An antibody Fv against a Bacteroidota ferredoxin-type protein

The starting design is an antibody Fv modeled against a 4Fe-4S ferredoxin-type domain-containing protein from Bacteroidota.

Target: MIKKRYILNFPPQSGDKAFTYHLVKEYDIRINILKAEVYPGKRGSLLLELQGKKENIEKGVEYIKSHKITCESLDKRIRWKEEKCIDCGNCTAVCFAGALNMDKQSWELEFDKSKCVVCELCIPACPLNLFEIDFR

Starting design: VH: QVQLQQSGPGLVKPSQTLSLTCTVAGGSVSNLDSEWSWIRQPAGKGLEWIGRINALGIAFYNPSLKSRVTISVDTSKNQFSLRLSSVTAEDTAVYYCARGEIPFWEPDLGMDVWGKGTTVTVSS VL: AIRMTQSPSSLSASVGDRVTITCQASQDINNELNWYQQKPGKAPKLLIYVADNLETGVPSRFSGSGFGTDFTFTISSLQPEDIATYYCQQSYSRYDTFGQGTKLEIK

Here is the predicted structure of the unmutated complex.
């Protein structure tokens, strides 16, 4: 049983939103609507929280996408304010995943987001408070 | 027009597994606005829903049969299949496959396409 | 499981008669009820979906109504070709269920 958040975008003139009914009934997914911006004749958006078995959520997302609806996951991540960085390197000492390193030629800080495990240790380690939790 | 073509043996021995296949013609088993069902009918009796599956493998089974039933889909052959294990004489019936529609914007619309049926006899 | 109970179990009527069959659900199913016709030796045929919608190609003498737990199927003027067994079926639950059937005969 997991929870995942998704932003859905609909083309203009989308009809009834019965697909949420099908997600609950056919995919065994519990839905919480966190935000909705739906207007006649315009593109709409929904922020949904889906709760269920991981496999069922993945299949439910595939179902939504089969109808030309964009469906992007919203994940917790570390944001770095690179433009204000002084390259002090304090965060590299606590980044055990190896996502934050000093370039050996330039001595500039590099952040490889693909290696980040969101442990949050860099947040208190930065003297300028340049790391924060962000949501996509 | 979608048509359903049934195949499988008409005679099965007790304790064996009944295996039936339904081939989708004029349409695709991969259509996620469709569900694929199995229904049976003993001679002179009513319809009993066995279960259904969609192209992503999500299945629901009649609770009275759930321990013995598996429904599967083979998108490469455009087919869906029924397996019923440990059969007895009580499983003797006509077996139907059917398509149900679940349109993205509407509730379920019933089973609008049926196979012709396969008479299955469970006998020594 | 949602139990569907049809009444009557069998019925005999004359050509031209108005025929009414009822279907009762063991719980509220909104309007998610379908009606099927099964002629002897044939597969069932969908006649009415979502309580009151006529399937394409079905004669207008057939109709349905109802909401909640009580549903009605009507043939306004019985024809000889309407000899069949009629079934209701709910699609509200993940687990479909059929009524026990109503056998219709013509005098």
């Amino acid at each position: 049983m997991i929870k995942k958040r998704y932003i859905l975008n609909f083309p203009p003139q989308s009809g009834d939103k019965a697909f949420t009914y099908h997600l609950v009934k056919e995919y065994d997914i519990r839905i919480n609507i966190l935000k909705a911006e739906v207007y006649p004749g315009k593109r709409g958006s929904l922020l949904l929280e889906l709760q269920g078995k991981k496999e069922n959520i993945e299949k439910g997302v595939e179902y939504i996408k089969s109808h030309k609806i964009t469906c992007e996951s919203l994940d917790k991540r570390i944001r770095w304010k690179e433009e204000k960085c002084i390259d002090c390197g304090n965060c590299t000492a606590v980044c055990f995943a190896g996502a934050l390193n000093m370039d050996k030629q330039s001595w500039e800080l590099e952040f490889d987001k693909s290696k980040c495990v969101v442990c949050e240790l860099c947040i208190p380690a930065c003297p300028l408070n340049l790391f924060e939790i962000d949501f996509r | 027009q979608v048509q359903l073509q049934q195949s499988g043996p008409g005679l099965v021995k007790p304790s064996q597994t009944l295996s039936l296949t339904c081939t989708v013609a004029g349409g695709s088993v991969s259509n996620l606005d469709s569900e694929w069902s199995w229904i049976r009918q003993p001679a002179g009796k009513g319809l009993e829903w066995i279960g259904r599956i969609n192209a992503l493998g999500i299945a629901f089974y009649n609770p009275s049969l759930k321990s013995r039933v598996t429904i599967s889909v083979d998108t490469s052959k455009n087919q869906f299949s029924l397996r019923l294990s440990s059969v007895t004489a009580e499983d003797t019936a006509v077996y139907y496959c059917a398509r149900g529609e679940i349109p993205f914007w509407e509730p379920d619309l019933g089973m609008d396409v049926w196979g012709k049926g396969t008479t299955v006899t469970v006998s020594s | 499981a949602i139990r569907m109970t049809q009444s009557p179990s069998s019925l005999s009527a004359s050509v031209g008669d108005r025929v009414t069959i009822t279907c009762q659900a063991s719980q509220d199913i909104n309007n998610e009820l379908n009606w099927y016709q099964q002629k002897p030796g044939k597969a069932p045929k969908l006649l009415i979906y979502v309580a009151d919608n006529l399937e394409t190609g079905v004669p207008s003498r057939f109709s349905g109504s109802g909401f909640g737990t009580d549903f009605t199927f009507t043939i306004s003027s019985l024809q000889p070709e309407d000899i069949a067994t009629y079934y209701c079926q709910q699609s509200y639950s993940r687990y479909d269920t059929f009524g026990q059937g109503t056998k219709l005969e013509i005098k």

Numbering is sequential along each chain. Binder residues are marked heavy or light, and unmarked residues are the target's. Heavy CDR-H3 lies against the helix bearing Phe19 and His22 and the preceding loop. CDR-H1 and CDR-H2 reach Glu26, Tyr27 and a second helix bearing Lys59, Tyr63 and His67, while the light chain meets Tyr21, Val24, Lys25 and Asp28.

All structures and binding outcomes here are computed, not measured. Each round modifies the template, the best design so far.

Round 1. It seems that heavy P107V with light S91M favors predicted binding, and the variant becomes the template. In CDR-H3, heavy Pro107 only grazes Tyr21 and His22, whereas the branched valine packs against Tyr21, as heavy Asp108 now does. Light Met91 keeps serine's backbone hydrogen bond to Lys25. Better coverage of the tyrosine ring may explain the gain, though neither substitution is isolated.

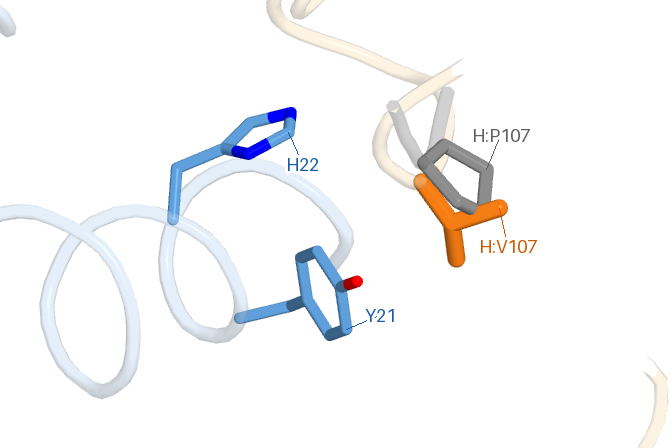
Heavy P107V beside Tyr21 and His22, with the old side chain gray, the new one orange and target residues blue. Here and below, any dashes link polar atoms that lie close in one sampled model; only those that persist from model to model count as bonds in the text.

Round 2. If the template takes on heavy D33N/L56N and light Y92F, engagement will likely be severely impaired. No reliable pose emerges. Heavy Asp33 hydrogen-bonds to His67, and heavy Leu56 rests on Lys59 and Glu62, whose carbon stems may suit leucine better than polar asparagine. Light Tyr92 only brushes Lys25.

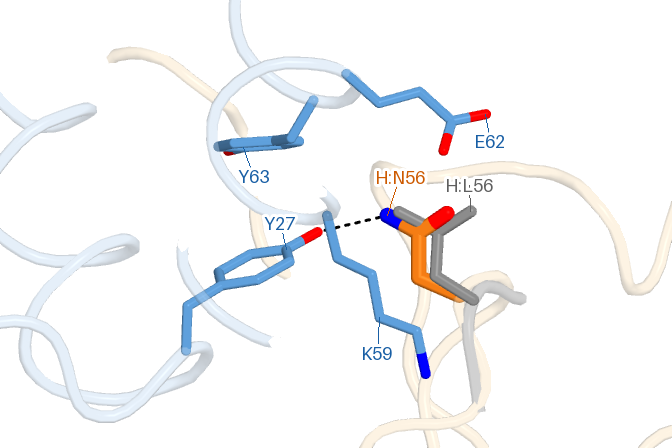
Heavy L56N with Tyr27, Lys59, Glu62 and Tyr63.

Round 3. Heavy L32W/F104H with light E32I is modeled next and appears to impair binding greatly, leaving placement uncertain. Heavy Phe104 sits among Phe19, Tyr63, His67 and Ile69, a largely hydrophobic patch that histidine may suit poorly. Tryptophan could also crowd Tyr63, which heavy Leu32 touches, and isoleucine cannot reproduce light Glu32's hydrogen bond to Tyr21.

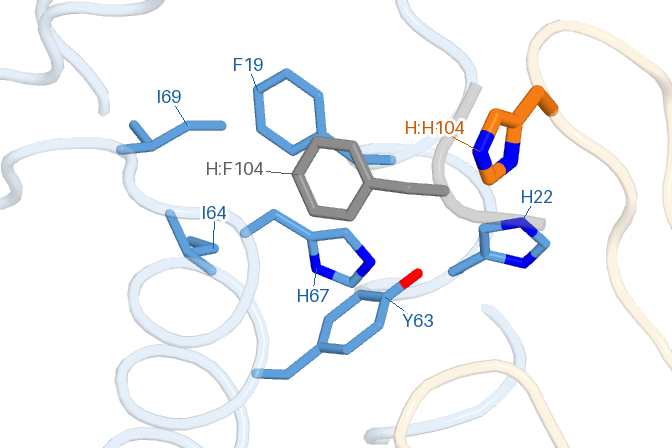
Heavy F104H, laid onto the template's pose, with Phe19, Tyr63, His67 and Ile69.

Round 4. Heavy F104I/E106V/D108L renders the binder far less sticky in the prediction, with no dependable pose. Leucine cannot form heavy Asp108's salt bridge to Lys25. Two beta-branched residues may also reshape CDR-H3 where heavy Phe104 and heavy Glu106 make backbone hydrogen bonds to Phe19 and His22, respectively.

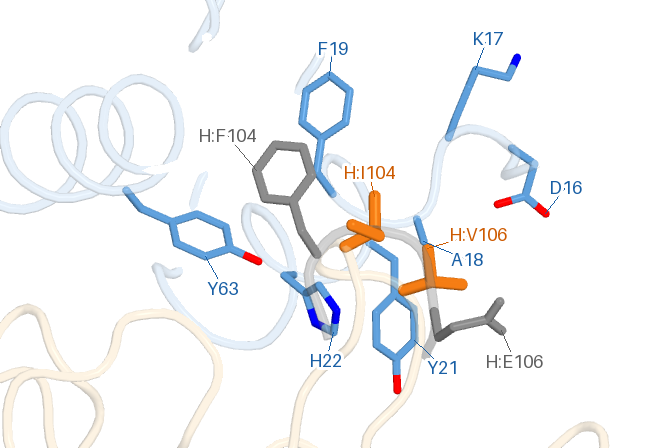
Heavy F104I/E106V, laid onto the template's pose, with Phe19, Tyr21, His22 and Tyr63.

Round 5. Heavy N31D/F60Y/I102T seems favorable to modeled binding and is carried forward. In CDR-H2, heavy Tyr60 retains phenylalanine's packing on Glu26 and adds a hydrogen bond to its backbone, a plausible benefit of the hydroxyl. Heavy Thr102 largely gives up isoleucine's contact with His22, and heavy position 31 stays off the target. The individual contributions are unresolved.

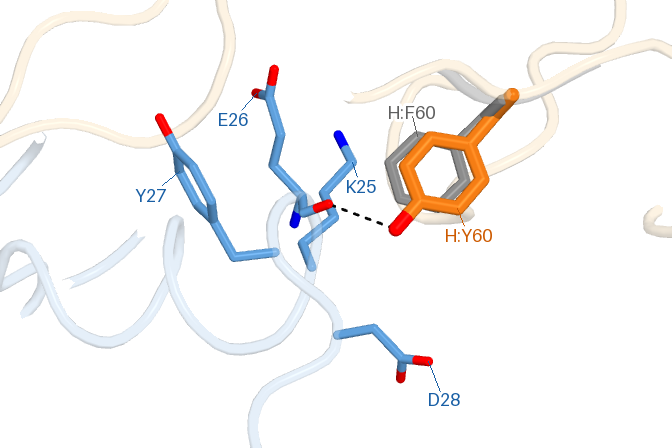
Heavy F60Y with Lys25, Glu26, Tyr27 and Asp28.

Round 6. With heavy E35H/F104L, engagement will likely be sharply impaired, and the complex cannot be placed reliably. Histidine removes heavy Glu35's negative charge near Glu26, which should ease repulsion, while leucine offers the Phe19 patch less surface than phenylalanine. The template's contacts do not readily explain so large a loss.

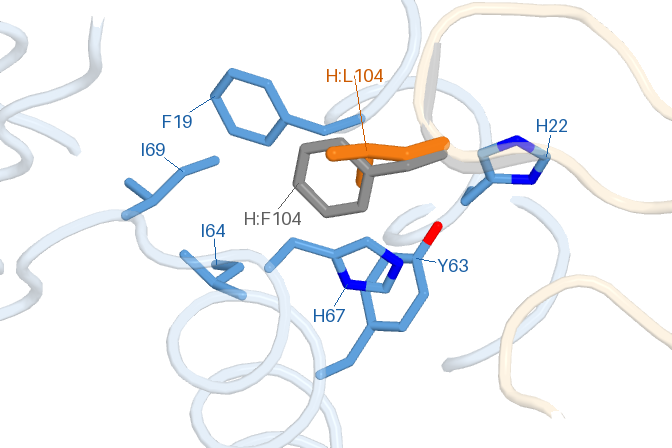
Heavy F104L with Phe19, Tyr63, His67 and Ile69.

Round 7. Modeling heavy E35H/F104L/D112S suggests enhanced binding, and this variant becomes the template. Heavy His35 packs on and hydrogen-bonds to Glu26, replacing a like-charge pairing. Heavy Leu104 loses Ile69 but keeps Phe19, Tyr63 and His67, and its backbone bonds to His22. Heavy Trp105 gains main-chain hydrogen bonds with Asp16 and Lys17. Only heavy D112S separates this round from round 6, yet that position has no steady target contact, so its effect may be indirect, perhaps through CDR-H3 conformation.

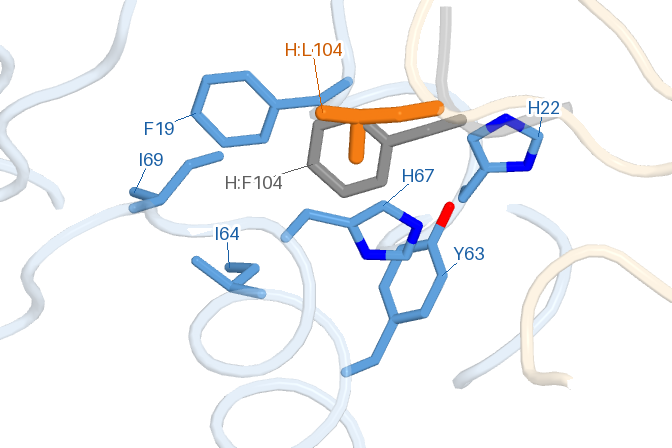
Heavy F104L with Phe19, His22, Tyr63 and His67.

Round 8. It seems that heavy D33L/G57Y/I58G is highly unfavorable to predicted binding, and no convincing pose results. Glycine removes the side chain that heavy Ile58 lays against Glu26, Tyr27 and Lys59, while tyrosine adds bulk where heavy Gly57 skims Lys59. Leucine also forfeits heavy Asp33's hydrogen bond to His67. Any of these could contribute.

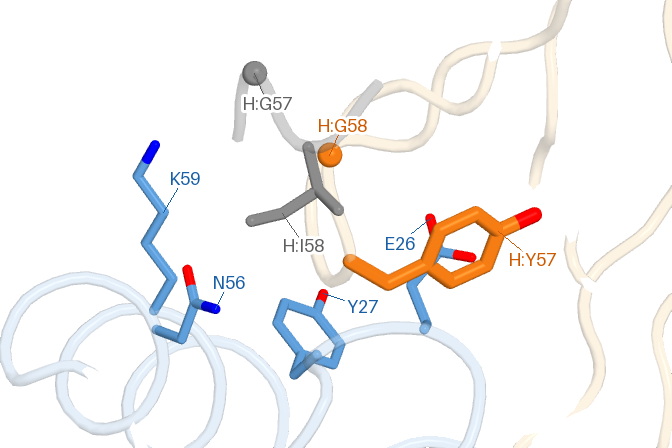
Heavy G57Y/I58G, laid onto the template's pose, with Glu26, Tyr27, Asn56 and Lys59.

Round 9. If the template takes on heavy L104A and light R94K, engagement will likely be much weaker, with placement unresolved. Alanine is probably too small to span Phe19, Tyr63 and His67. Lysine keeps the charge that light Arg94 pairs with Asp28, but may not also reproduce its hydrogen bonds to the Val24 and Lys25 backbone.

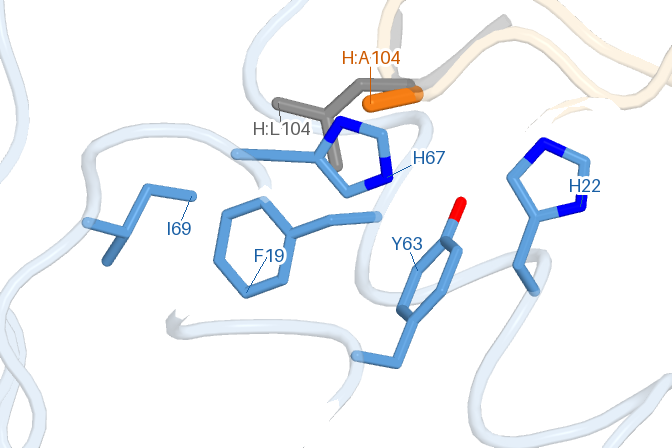
Heavy L104A with Phe19, His22, Tyr63 and His67.

Round 10. Heavy Y60W/W105Y/D108L appears to impair modeled binding severely, and the pose becomes doubtful. Heavy Trp105 spreads over Phe10, Gln13, Ser14, Gly15, Ala18 and Phe19, a surface that tyrosine may cover incompletely. The variant also lacks the heavy Tyr60 hydroxyl and, as in round 4, the acid that pairs with Lys25.

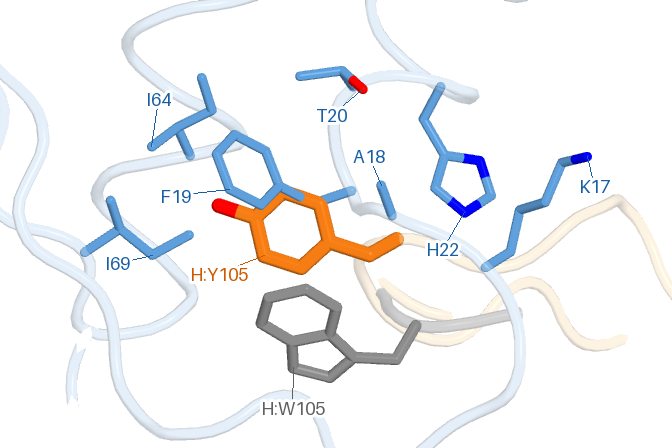
Heavy W105Y, laid onto the template's pose, with Lys17, Ala18, Phe19 and Ile69.

Round 11. Heavy R52E/G57P with light Y92F makes the binder much less sticky in the model, which finds no trustworthy pose. In CDR-H2, heavy Arg52 forms a salt bridge with Glu26, so charge reversal probably brings repulsion, even though Lys25 is nearby. Proline may also strain the loop. Heavy Gly57 and light Tyr92 have only marginal target contacts.

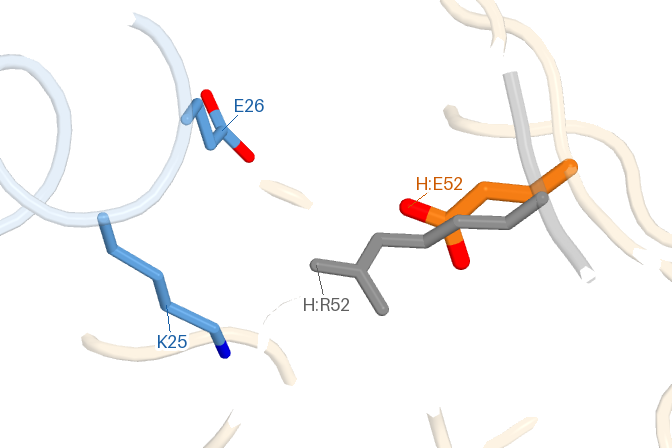
Heavy R52E with Lys25 and Glu26.

Round 12. Heavy Y60R/W105V with light S93K seems very unfavorable to computed binding, yielding no credible placement. Valine lacks the broad ring that heavy Trp105 sets against the target loop, and arginine replaces the aromatic contact on Glu26. The two added positive charges may also sit poorly near Lys25, which light Ser93 grazes.

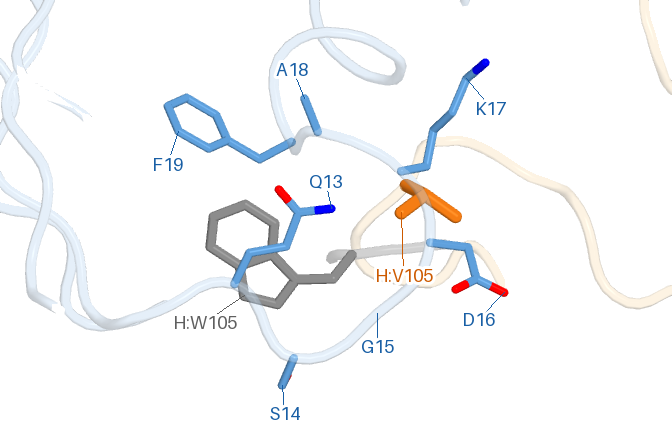
Heavy W105V, laid onto the template's pose, with the stretch from Gln13 to Phe19.

Round 13. With heavy Y60I/P103A and light E32S, engagement will likely fall steeply, and the pose is uncertain. Isoleucine cannot make heavy Tyr60's hydrogen bond to Glu26, and serine may be too short to reach Tyr21 as light Glu32 does. Alanine could loosen CDR-H3 where the backbone of heavy Pro103 bonds to His22.

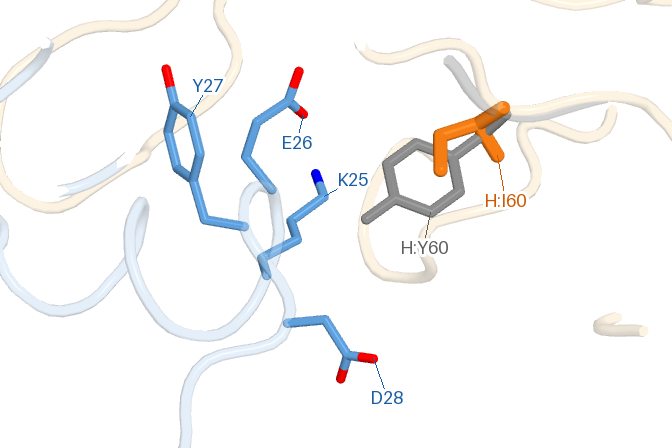
Heavy Y60I, laid onto the template's pose, with Lys25, Glu26, Tyr27 and Asp28.

Round 14. The model with heavy H35F/D108P indicates greatly impaired binding and no settled pose. Phenylalanine cannot make heavy His35's hydrogen bond to Glu26, and proline removes the salt bridge to Lys25 while constraining CDR-H3. Both neighboring target charges lose a partner, which plausibly accounts for the result.

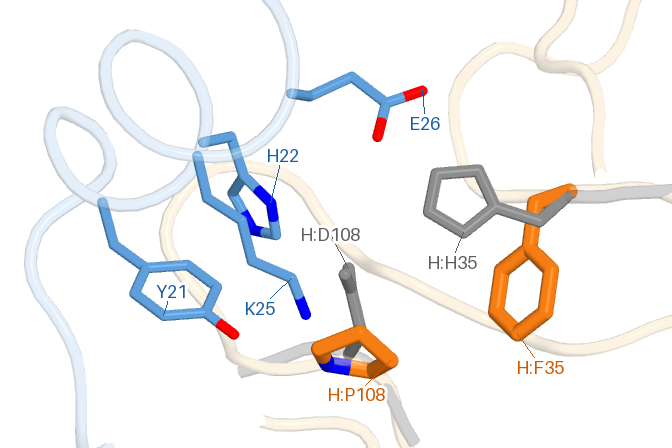
Heavy H35F/D108P, laid onto the template's pose, with Tyr21, His22, Lys25 and Glu26.

Round 15. Heavy I58A/W105M leaves the binder far less sticky by prediction, without a reliable placement. Both substitutions remain hydrophobic but shrink the side chain. Alanine probably falls short of Tyr27 and Lys59, and flexible methionine may be a poor replacement for tryptophan's flat ring against the target loop.

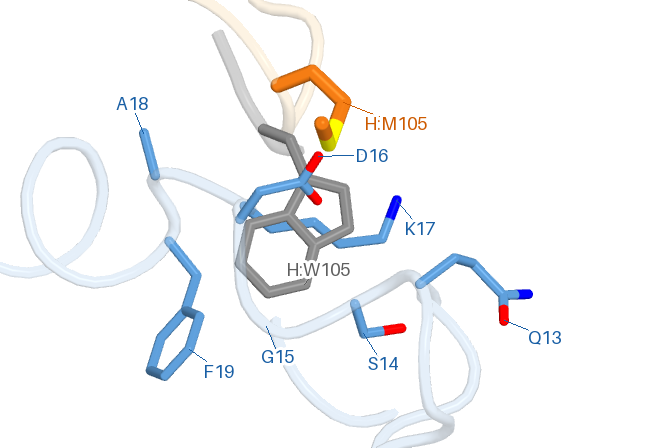
Heavy W105M with the stretch from Gln13 to Phe19.

Round 16. It seems that heavy E101D/L109Q with light M91S favors predicted binding, and the variant becomes the template. Neither CDR-H3 position contacts the target steadily, before or after. Light Ser91, now restored, keeps the backbone hydrogen bond to Lys25. Elsewhere, light Tyr92 gains a backbone bond to Lys25, heavy Glu106 packs on Gly15, and heavy Arg52 is no longer near Lys25's like charge. The benefit may come from these indirect adjustments.

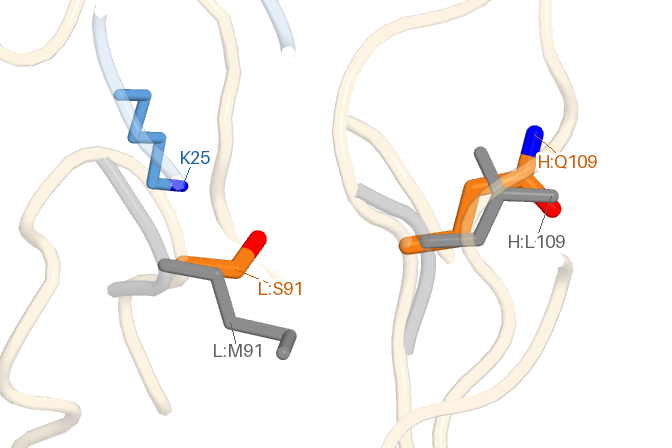
Light M91S and heavy L109Q with Lys25.

Round 17. If the template takes on heavy Y60G and light S93A, engagement will likely be impaired, though a pose persists. Glycine loses heavy Tyr60's packing and hydrogen bond at Glu26. Heavy Asn54 also loses its bond to Glu26, and heavy Arg52 again approaches Lys25. Light Ala93 gains a backbone bond to Lys25 that serine lacks, apparently too little to compensate.

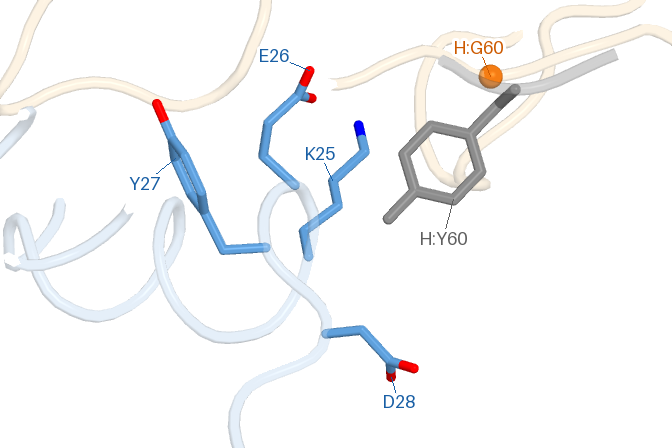
Heavy Y60G with Lys25, Glu26, Tyr27 and Asp28.

The best design is that of round 16, carrying heavy N31D/E35H/F60Y/E101D/I102T/F104L/P107V/L109Q/D112S and the original light chain. Its predicted binding is far better than the starting design's, with moderate confidence in the interface.

Final design: VH: QVQLQQSGPGLVKPSQTLSLTCTVAGGSVSDLDSHWSWIRQPAGKGLEWIGRINALGIAYYNPSLKSRVTISVDTSKNQFSLRLSSVTAEDTAVYYCARGDTPLWEVDQGMSVWGKGTTVTVSS VL: AIRMTQSPSSLSASVGDRVTITCQASQDINNELNWYQQKPGKAPKLLIYVADNLETGVPSRFSGSGFGTDFTFTISSLQPEDIATYYCQQSYSRYDTFGQGTKLEIK

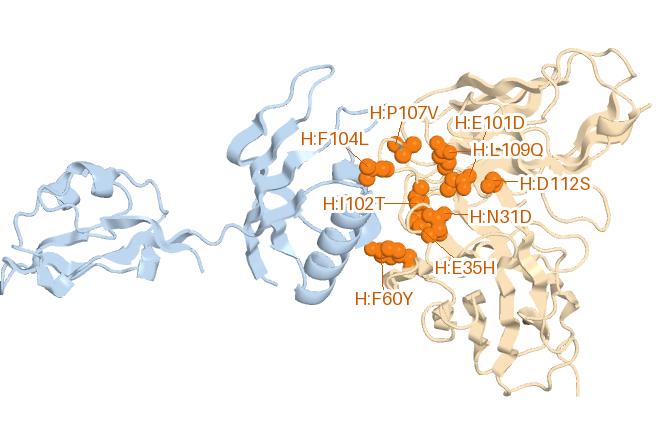
The final complex, target pale blue and binder pale orange, with side chains that differ from the start as orange spheres.

The predictions favor a binder that meets the target's charges with complementary partners. Glu26 is surrounded by positive or hydrogen-bonding side chains at heavy Arg52, His35, Asn54 and Tyr60. Lys25 pairs with heavy Asp108 and the light CDR-L3 backbone, and Asp28 with light Arg94. Heavy Asp33 and light Glu32 supply hydrogen bonds to His67 and Tyr21, respectively.

The nonpolar surfaces call for sufficient bulk: heavy Trp105 against the loop before Phe19, leucine or phenylalanine at heavy 104 among Phe19, Tyr63 and His67, heavy Leu56 and Ile58 over Tyr27 and Lys59, and heavy Val107 on Tyr21. Because the substitutions come in groups, these preferences remain inferences, and positions off the interface, such as heavy 112, can decide the result. The models argue against shrinking the hydrophobic anchors, breaking the salt bridges, or placing an acid at heavy 52 or 35 beside Glu26.